User: The target is a DUF3168 domain-containing protein from Corynebacterium: MIVPPSAQLVAVQALSQALSPVLVSTKIPTQNRPAEHIVVSRIGSSSPEFGTSMPRFLIEVYGATELATERLAEKVQQVWLELRTHGVNFTTSDFNLQPFEAPDTSHVRYQFTGGLQIIL

The starting nanobody is: QVQLQESGGGLVQPGGSLTLSCAASGYGSISLQIGWFRQAPGKENEGVAAINVDNGITTYADSVKGRFTISRDNAKDTVYLRMNSLKPEDTAIYYCASLQFSEESYELIDYWGQGTQVTVSS

In silico complex, binder last:
Amino acid sequence: MIVPPSAQLVAVQALSQALSPVLVSTKIPTQNRPAEHIVVSRIGSSSPEFGTSMPRFLIEVYGATELATERLAEKVQQVWLELRTHGVNFTTSDFNLQPFEAPDTSHVRYQFTGGLQIIL
Amino acid sequence: QVQLQESGGGLVQPGGSLTLSCAASGYGSISLQIGWFRQAPGKENEGVAAINVDNGITTYADSVKGRFTISRDNAKDTVYLRMNSLKPEDTAIYYCASLQFSEESYELIDYWGQGTQVTVSS
């Protein structure tokens, strides 16, 4: 097993494991895009490791219908707040789960931001 | 570059069984999670089952839980989906997908196979 080299990888691995078989990625898939999937992107510094600071992420939840996507997003936020995996000490969330218009009309989007402290 | 090759699809009667295989190849073929997705005619792609390469934990969509089993042969980089008690609604193209980390772009990139057809009908 290789220890993840960055906070982004730690976050995506942890969410992917908890939400499988829902796809978790760092970009919207360009092929075979599922009806439901999650995109995790880092906001702010691109540094993979912080001594005293906590990297923050945008978590986008995509789905086919408004109600289903809202329910999935609530589950994802709960999973985020309860993450337990190698390299994660604790997480935070801004609790502002919000609908956002997706870039296209095939998916509904909800999003929140959260922080993740890695174990140094 | 990673290449995924599915096999094992076919026509089967309701209640029957099939086992799908997904062979991964290519230099630097390092996967974090490998899974199966399916797309029925006129429907959107959906996740079916996945296995975490690091710890072997498996997960399933509710619609297939108890009927499908995903497993991995680590020595051969091959993932299997054993499908039992097949129903007409399981008719779909089944895709193998691998989620891989790119150190070049700091992204998780999904790679997909070409798909294999499973048809469940009497």

How does it sit on the target?

Expert: All structures and binding effects here are computed, not measured. Numbering is sequential along each chain, and residues are the binder's unless marked as the target's.

In CDR3, F101 rests on target L9, E107 forms a salt bridge with target K27, and L108 lies against target V12 and T26. In CDR1, L32 and Q33 meet the target's helical Q13 and S16. In CDR2, A50 and T59 touch target P21 and S20. Framework residues F37, E44, N45 and W112 cover target loop residues L23, N32, P34 and A35.

User: Which direction does affinity move with L32I, N55V and L99I?

Expert: Nowhere much; predicted affinity stays put, as does the parent sequence. I32 keeps leucine's contact with target Q13, V55 remains peripheral, and I99 reaches target L23. Q33 loses its hydrogen bond to target S16, so gains and losses may cancel.

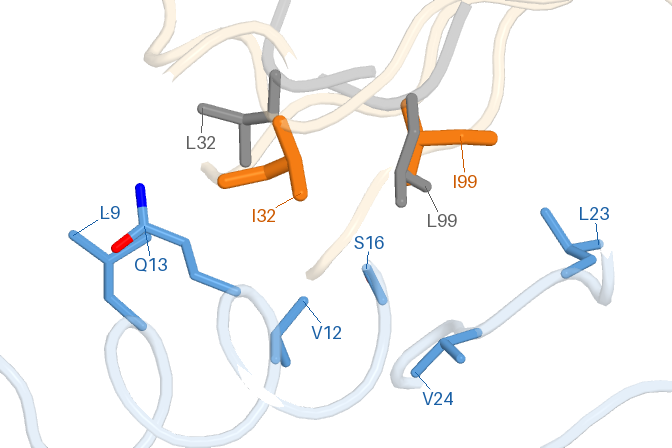
L32I and L99I near target Q13, S16 and L23, with old side chains gray, new ones orange and target residues blue. The close-ups each come from a single predicted structure, whose polar contacts are dashed; the text follows the consensus of the predictions, so the two can differ.

User: Do A50G, N52V and L99H reduce binding?

Expert: No, predicted binding holds, and the parent sequence stays. G50 lacks the methyl that rests on target P21, while V52 gains contact with target Q17. H99 reaches target L23 and hydrogen-bonds to the backbone of target V24, without a net benefit.

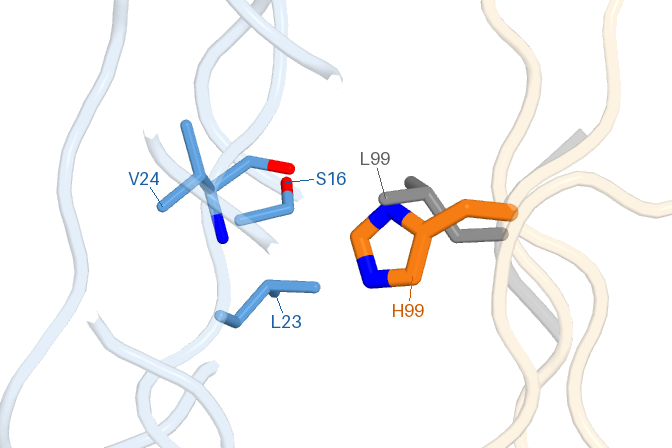
L99H beside target S16, L23 and V24.

User: Would E103Y help or hurt the interaction?

Expert: Hurt, by prediction. E103 has no lasting target contact, and the tyrosine variant cannot be placed reliably, so contacts do not explain the loss.

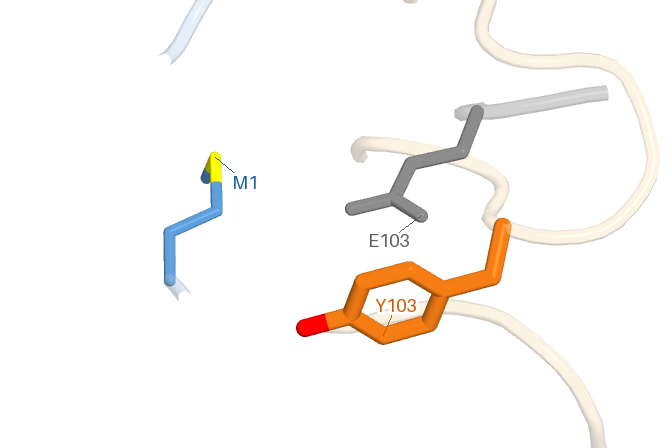
E103Y with target M1.

User: Is L108D likely to be harmful to binding?

Expert: Yes, it is predicted to be harmful, and its binding arrangement is uncertain. Leucine covers target V12 and T26, a partly nonpolar patch where burying a carboxylate is probably costly.

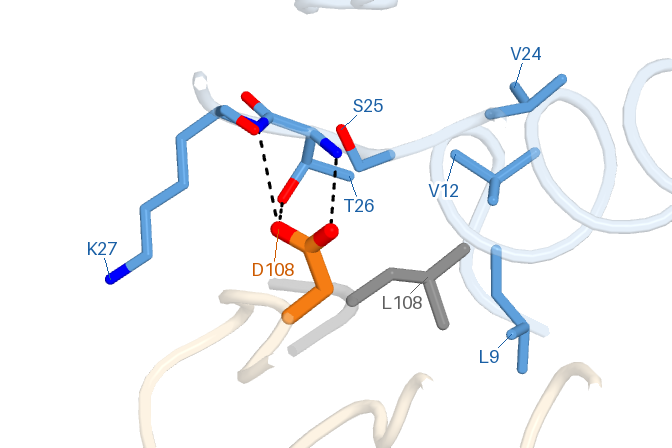
L108D near target L9, V12 and T26.

User: Does the E107Y variant bind more tightly than the parent sequence?

Expert: No; modelled binding is weaker, with no dependable placement. Neutral tyrosine cannot form glutamate's salt bridge with target K27, a plausible reason.

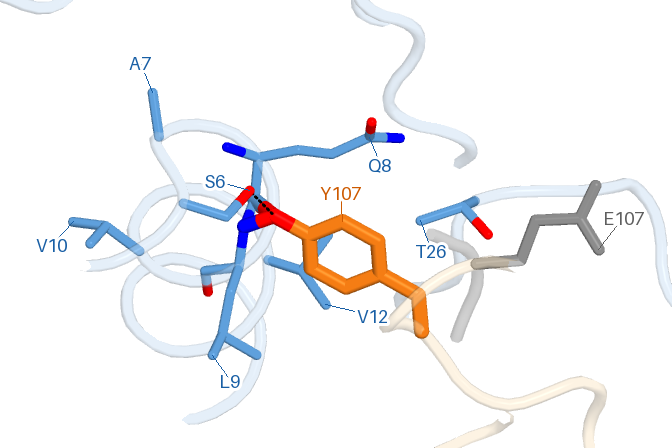
E107Y near target Q8, L9 and T26.

User: Which direction does binding move with L32R and L99V?

Expert: Upward, by a large predicted margin, and this becomes the parent sequence. Where L99 only grazes target S16 and V24, the shorter, branched valine settles against target L23 and S25. R32 loosens the contact with target Q13.

Nearby, E107 and the L108 backbone gain hydrogen bonds to target T26, and D110 meets target P29, although F101 leaves target L9. CDR3 may be better seated, but this step cannot separate the two replacements.

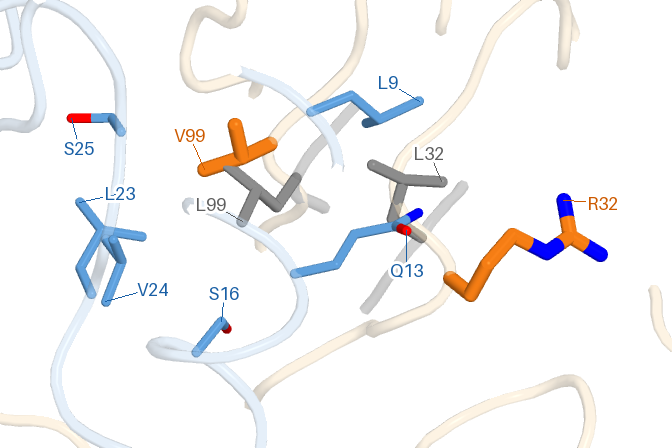
L99V and L32R near target Q13, L23 and S25.

User: Which way does affinity move with S29G, V99L and L108V?

Expert: Downward, in the prediction. Position 29 stays off the target, and V108 preserves leucine's contacts. L99 keeps target L23 but misses target S25, and E107 loses its hydrogen bond to target T26. These losses may outweigh new contacts from Q33 and F101.

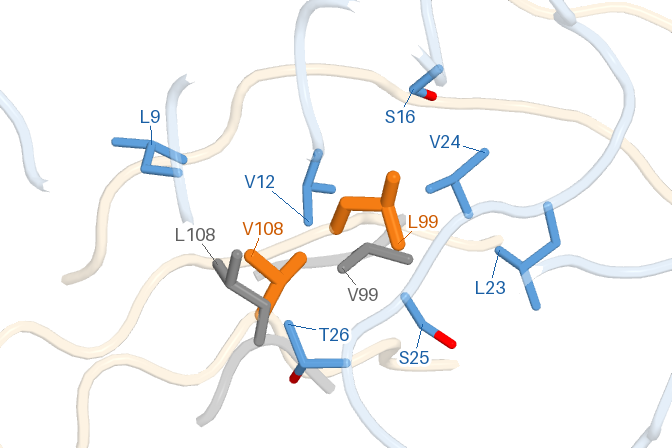
L108V and V99L near target V12, L23, S25 and T26.

User: Do A50L and N52R reduce binding?

Expert: Yes, predicted binding drops sharply, leaving no reliable arrangement. A50 sits against target P21, and N52 hydrogen-bonds to target Q17 in the parent sequence. Either larger side chain could crowd this area.

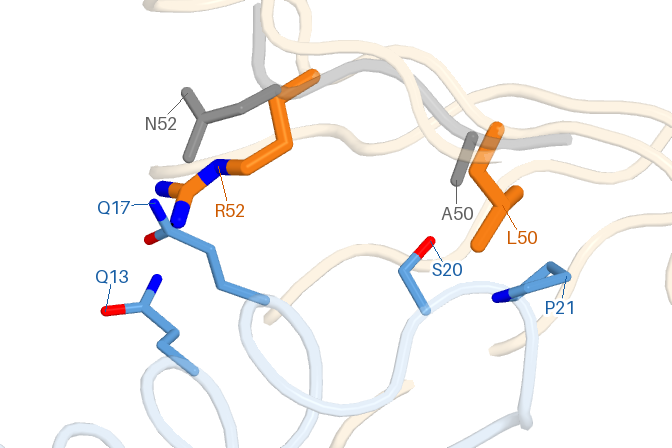
A50L and N52R near target Q17, S20 and P21.

User: Would D110F help or hurt?

Expert: It is predicted to hurt badly. The small, charged aspartate lies against target P29. An aromatic ring can pair well with proline, but this variant finds no convincing placement, perhaps for lack of room.

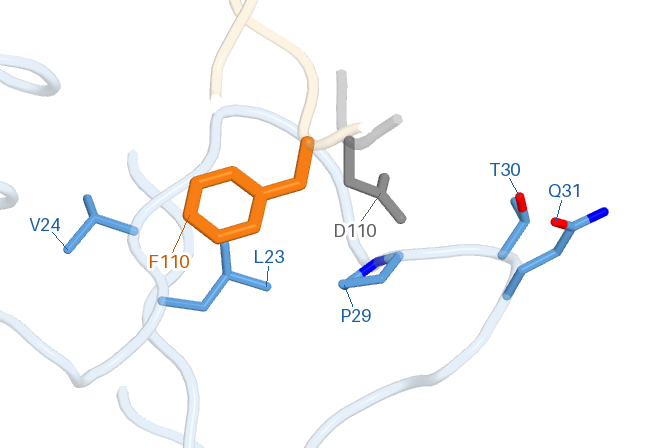
D110F near target L23, P29 and Q31.

User: Are I30F, R32H and D110Q likely to be harmful?

Expert: Yes, the expected harm is large. F30 loses isoleucine's faint touch on target Q13, while H32 gains a hydrogen bond there. Q110 contacts target L23 instead of target P29, and V99 loses target L23 and S25. The longer glutamine may displace valine, though any of the three could contribute.

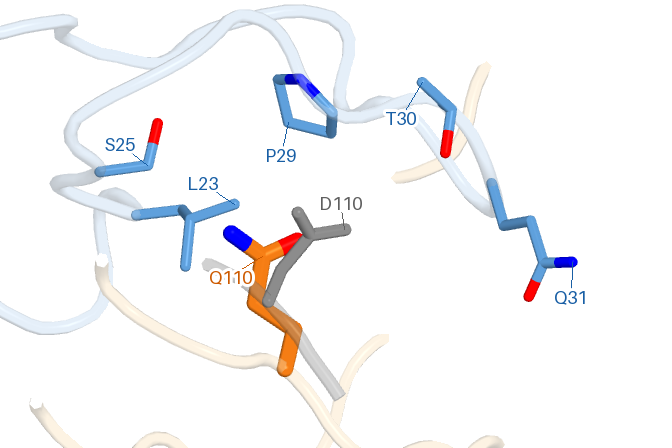
D110Q near target L23, S25 and P29.

User: Does the variant with I57A, V99I and D110Y bind more tightly than the parent sequence?

Expert: No; computed binding is far weaker, and the complex is uncertain. I57 only brushes target Q17, whereas V99 and D110 lie against target L23, S25 and P29. Enlarging both may overfill that region.

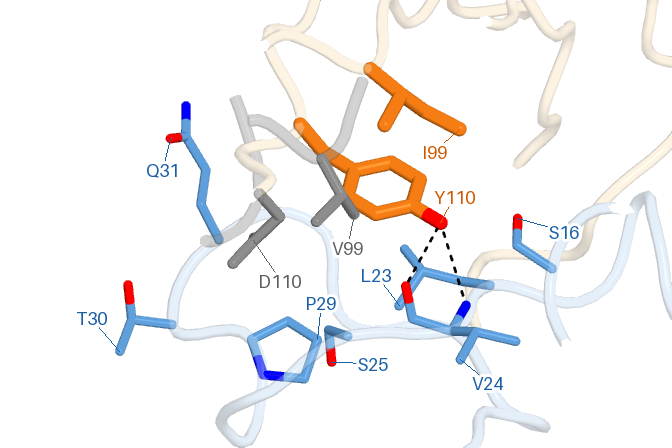
D110Y and V99I near target L23, S25 and P29.

User: Which direction does binding move with S31K?

Expert: Steeply downward, as modelled. Serine only skims target Q13, and the variant with long, charged lysine has no trustworthy placement, so the contacts leave the cause open.

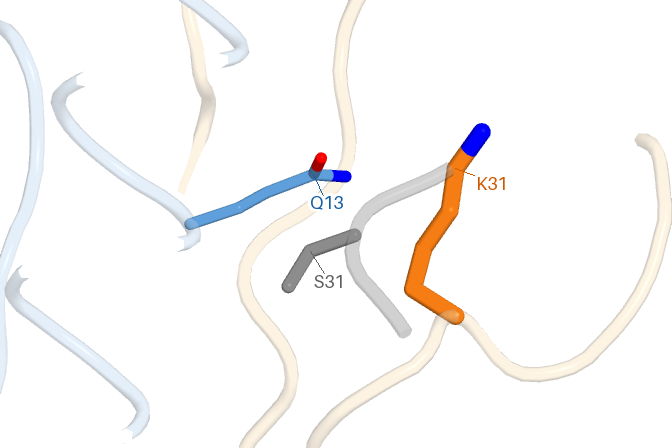
S31K beside target Q13.

User: Which direction does affinity move with D110E?

Expert: Far downward, by prediction. Glutamate keeps the charge and the contact with target P29, yet V99 loses target L23 and S25. E107 gains a salt bridge with target K27 but loses its hydrogen bond to target T26. One extra methylene seems enough to disturb neighboring contacts.

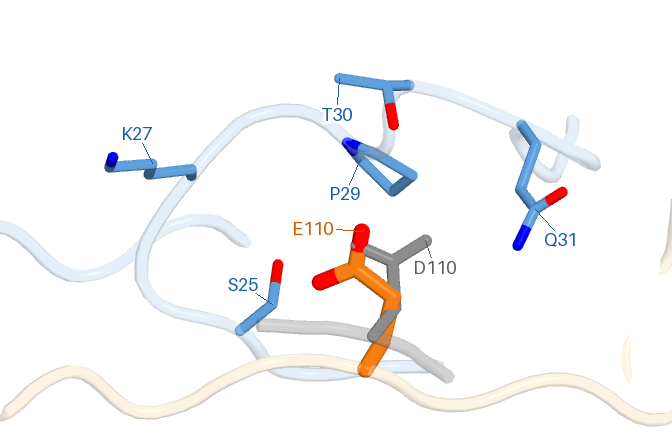
D110E near target S25, K27 and P29.

User: Does R32K reduce binding?

Expert: No, it increases predicted binding and joins the parent sequence. Arginine scarcely reaches target Q13, and lysine, also positive, has no persistent contact, so its contacts do not account for the gain.

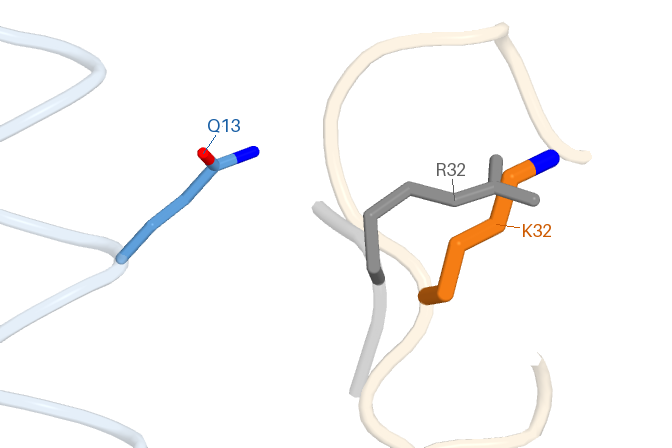
R32K beside target Q13.

User: Would I30L, V99L and I109L help or hurt?

Expert: They are expected to hurt greatly, with no clear bound arrangement. In the parent sequence, I30 touches target L9 and hydrogen-bonds through its backbone to target Q13, V99 meets target L23 and S25, and I109 lies along target K27. Each replacement moves a branch point away from the backbone while staying hydrophobic, suggesting that shape matters for at least one.

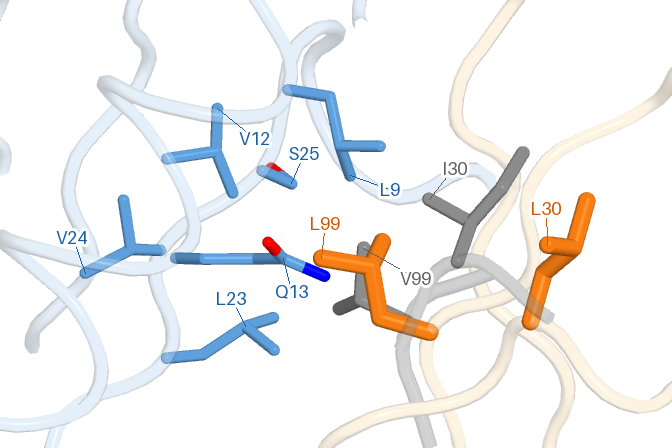
V99L and I30L near target L9, Q13, L23 and S25.

User: Are S31A and T59I likely to be harmful?

Expert: Yes, predicted binding is much weaker. A31 sits clear of the target. I59 still touches target S20 but lacks the hydroxyl that hydrogen-bonds to it. Q33 also loses its bond to target S16, and A50 leaves target P21. Threonine may anchor this region, though its effect is not isolated.

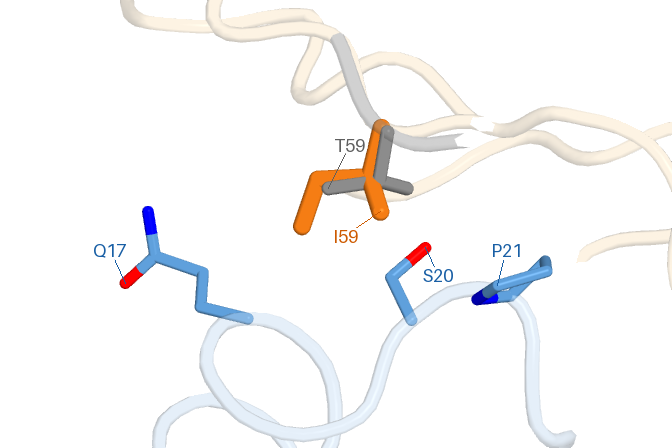
T59I near target Q17, S20 and P21.

User: Does the variant with S31V, Y106E and L108A bind more tightly than the parent sequence?

Expert: Yes, it is predicted to bind more tightly, and all three are kept. V31 makes no lasting contact, while E106 reaches target S6, which tyrosine does not. A108 gives up packing against target L9 and T26 but retains target V12 and the backbone hydrogen bonds to target T26.

F101 returns to target L9, perhaps using the freed space, K32 meets target Q13, and E107 pairs with target K27. I30 loses its contacts, and V99 loses target S25. No single replacement can take the credit.

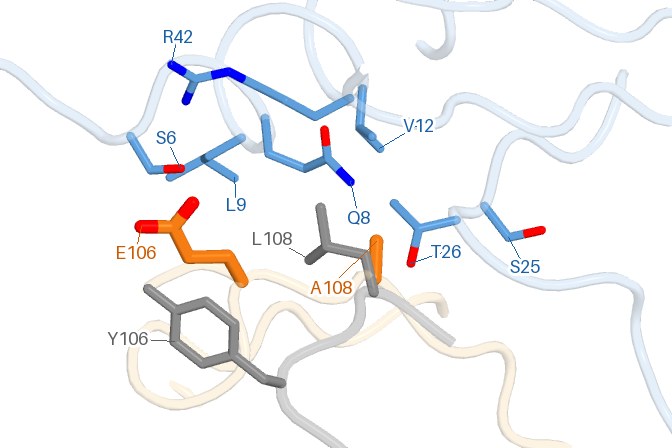
L108A and Y106E near target S6, L9, V12 and T26.

User: Which design is best overall?

Expert: The one carrying S31V, L32K, L99V, Y106E and L108A, which has a confidently modelled interface and far better predicted binding than the start: QVQLQESGGGLVQPGGSLTLSCAASGYGSIVKQIGWFRQAPGKENEGVAAINVDNGITTYADSVKGRFTISRDNAKDTVYLRMNSLKPEDTAIYYCASVQFSEESEEAIDYWGQGTQVTVSS

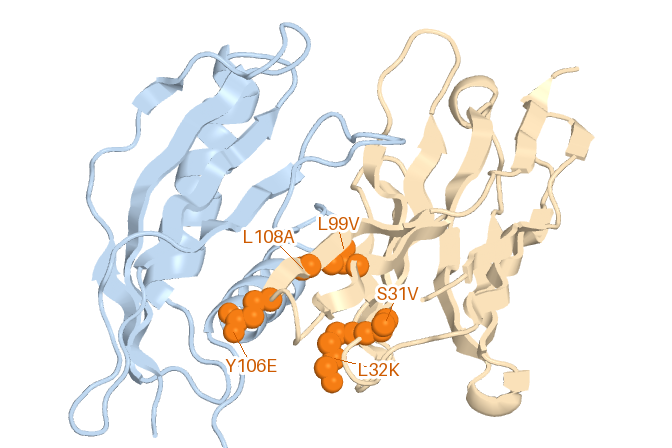
The whole final complex, with the target pale blue, the binder pale orange and changed side chains as orange spheres.

User: What does this target want from a binder?

Expert: The predictions favor a CDR3 fitted closely along the target loop from L23 to P29: aspartate at 110 against target P29, glutamate at 107 near target K27, and compact valine at 99 on target L23, though valine is never assessed alone. At 108 they favor a nonpolar side chain on target V12, with the backbone bonded to target T26; alanine suffices in the final combination.

Around this core, they favor lysine over arginine at 32, a small residue at 50, and hydrogen-bonding T59 at target S20. Q33 and framework residues F37, E44, N45 and W112 also carry the interface but are never varied.

They argue against aspartate at 108, lysine at 31, tyrosine at 103 or 107, enlarging 50 and 52 together and, most consistently, a larger side chain at 110, even glutamate.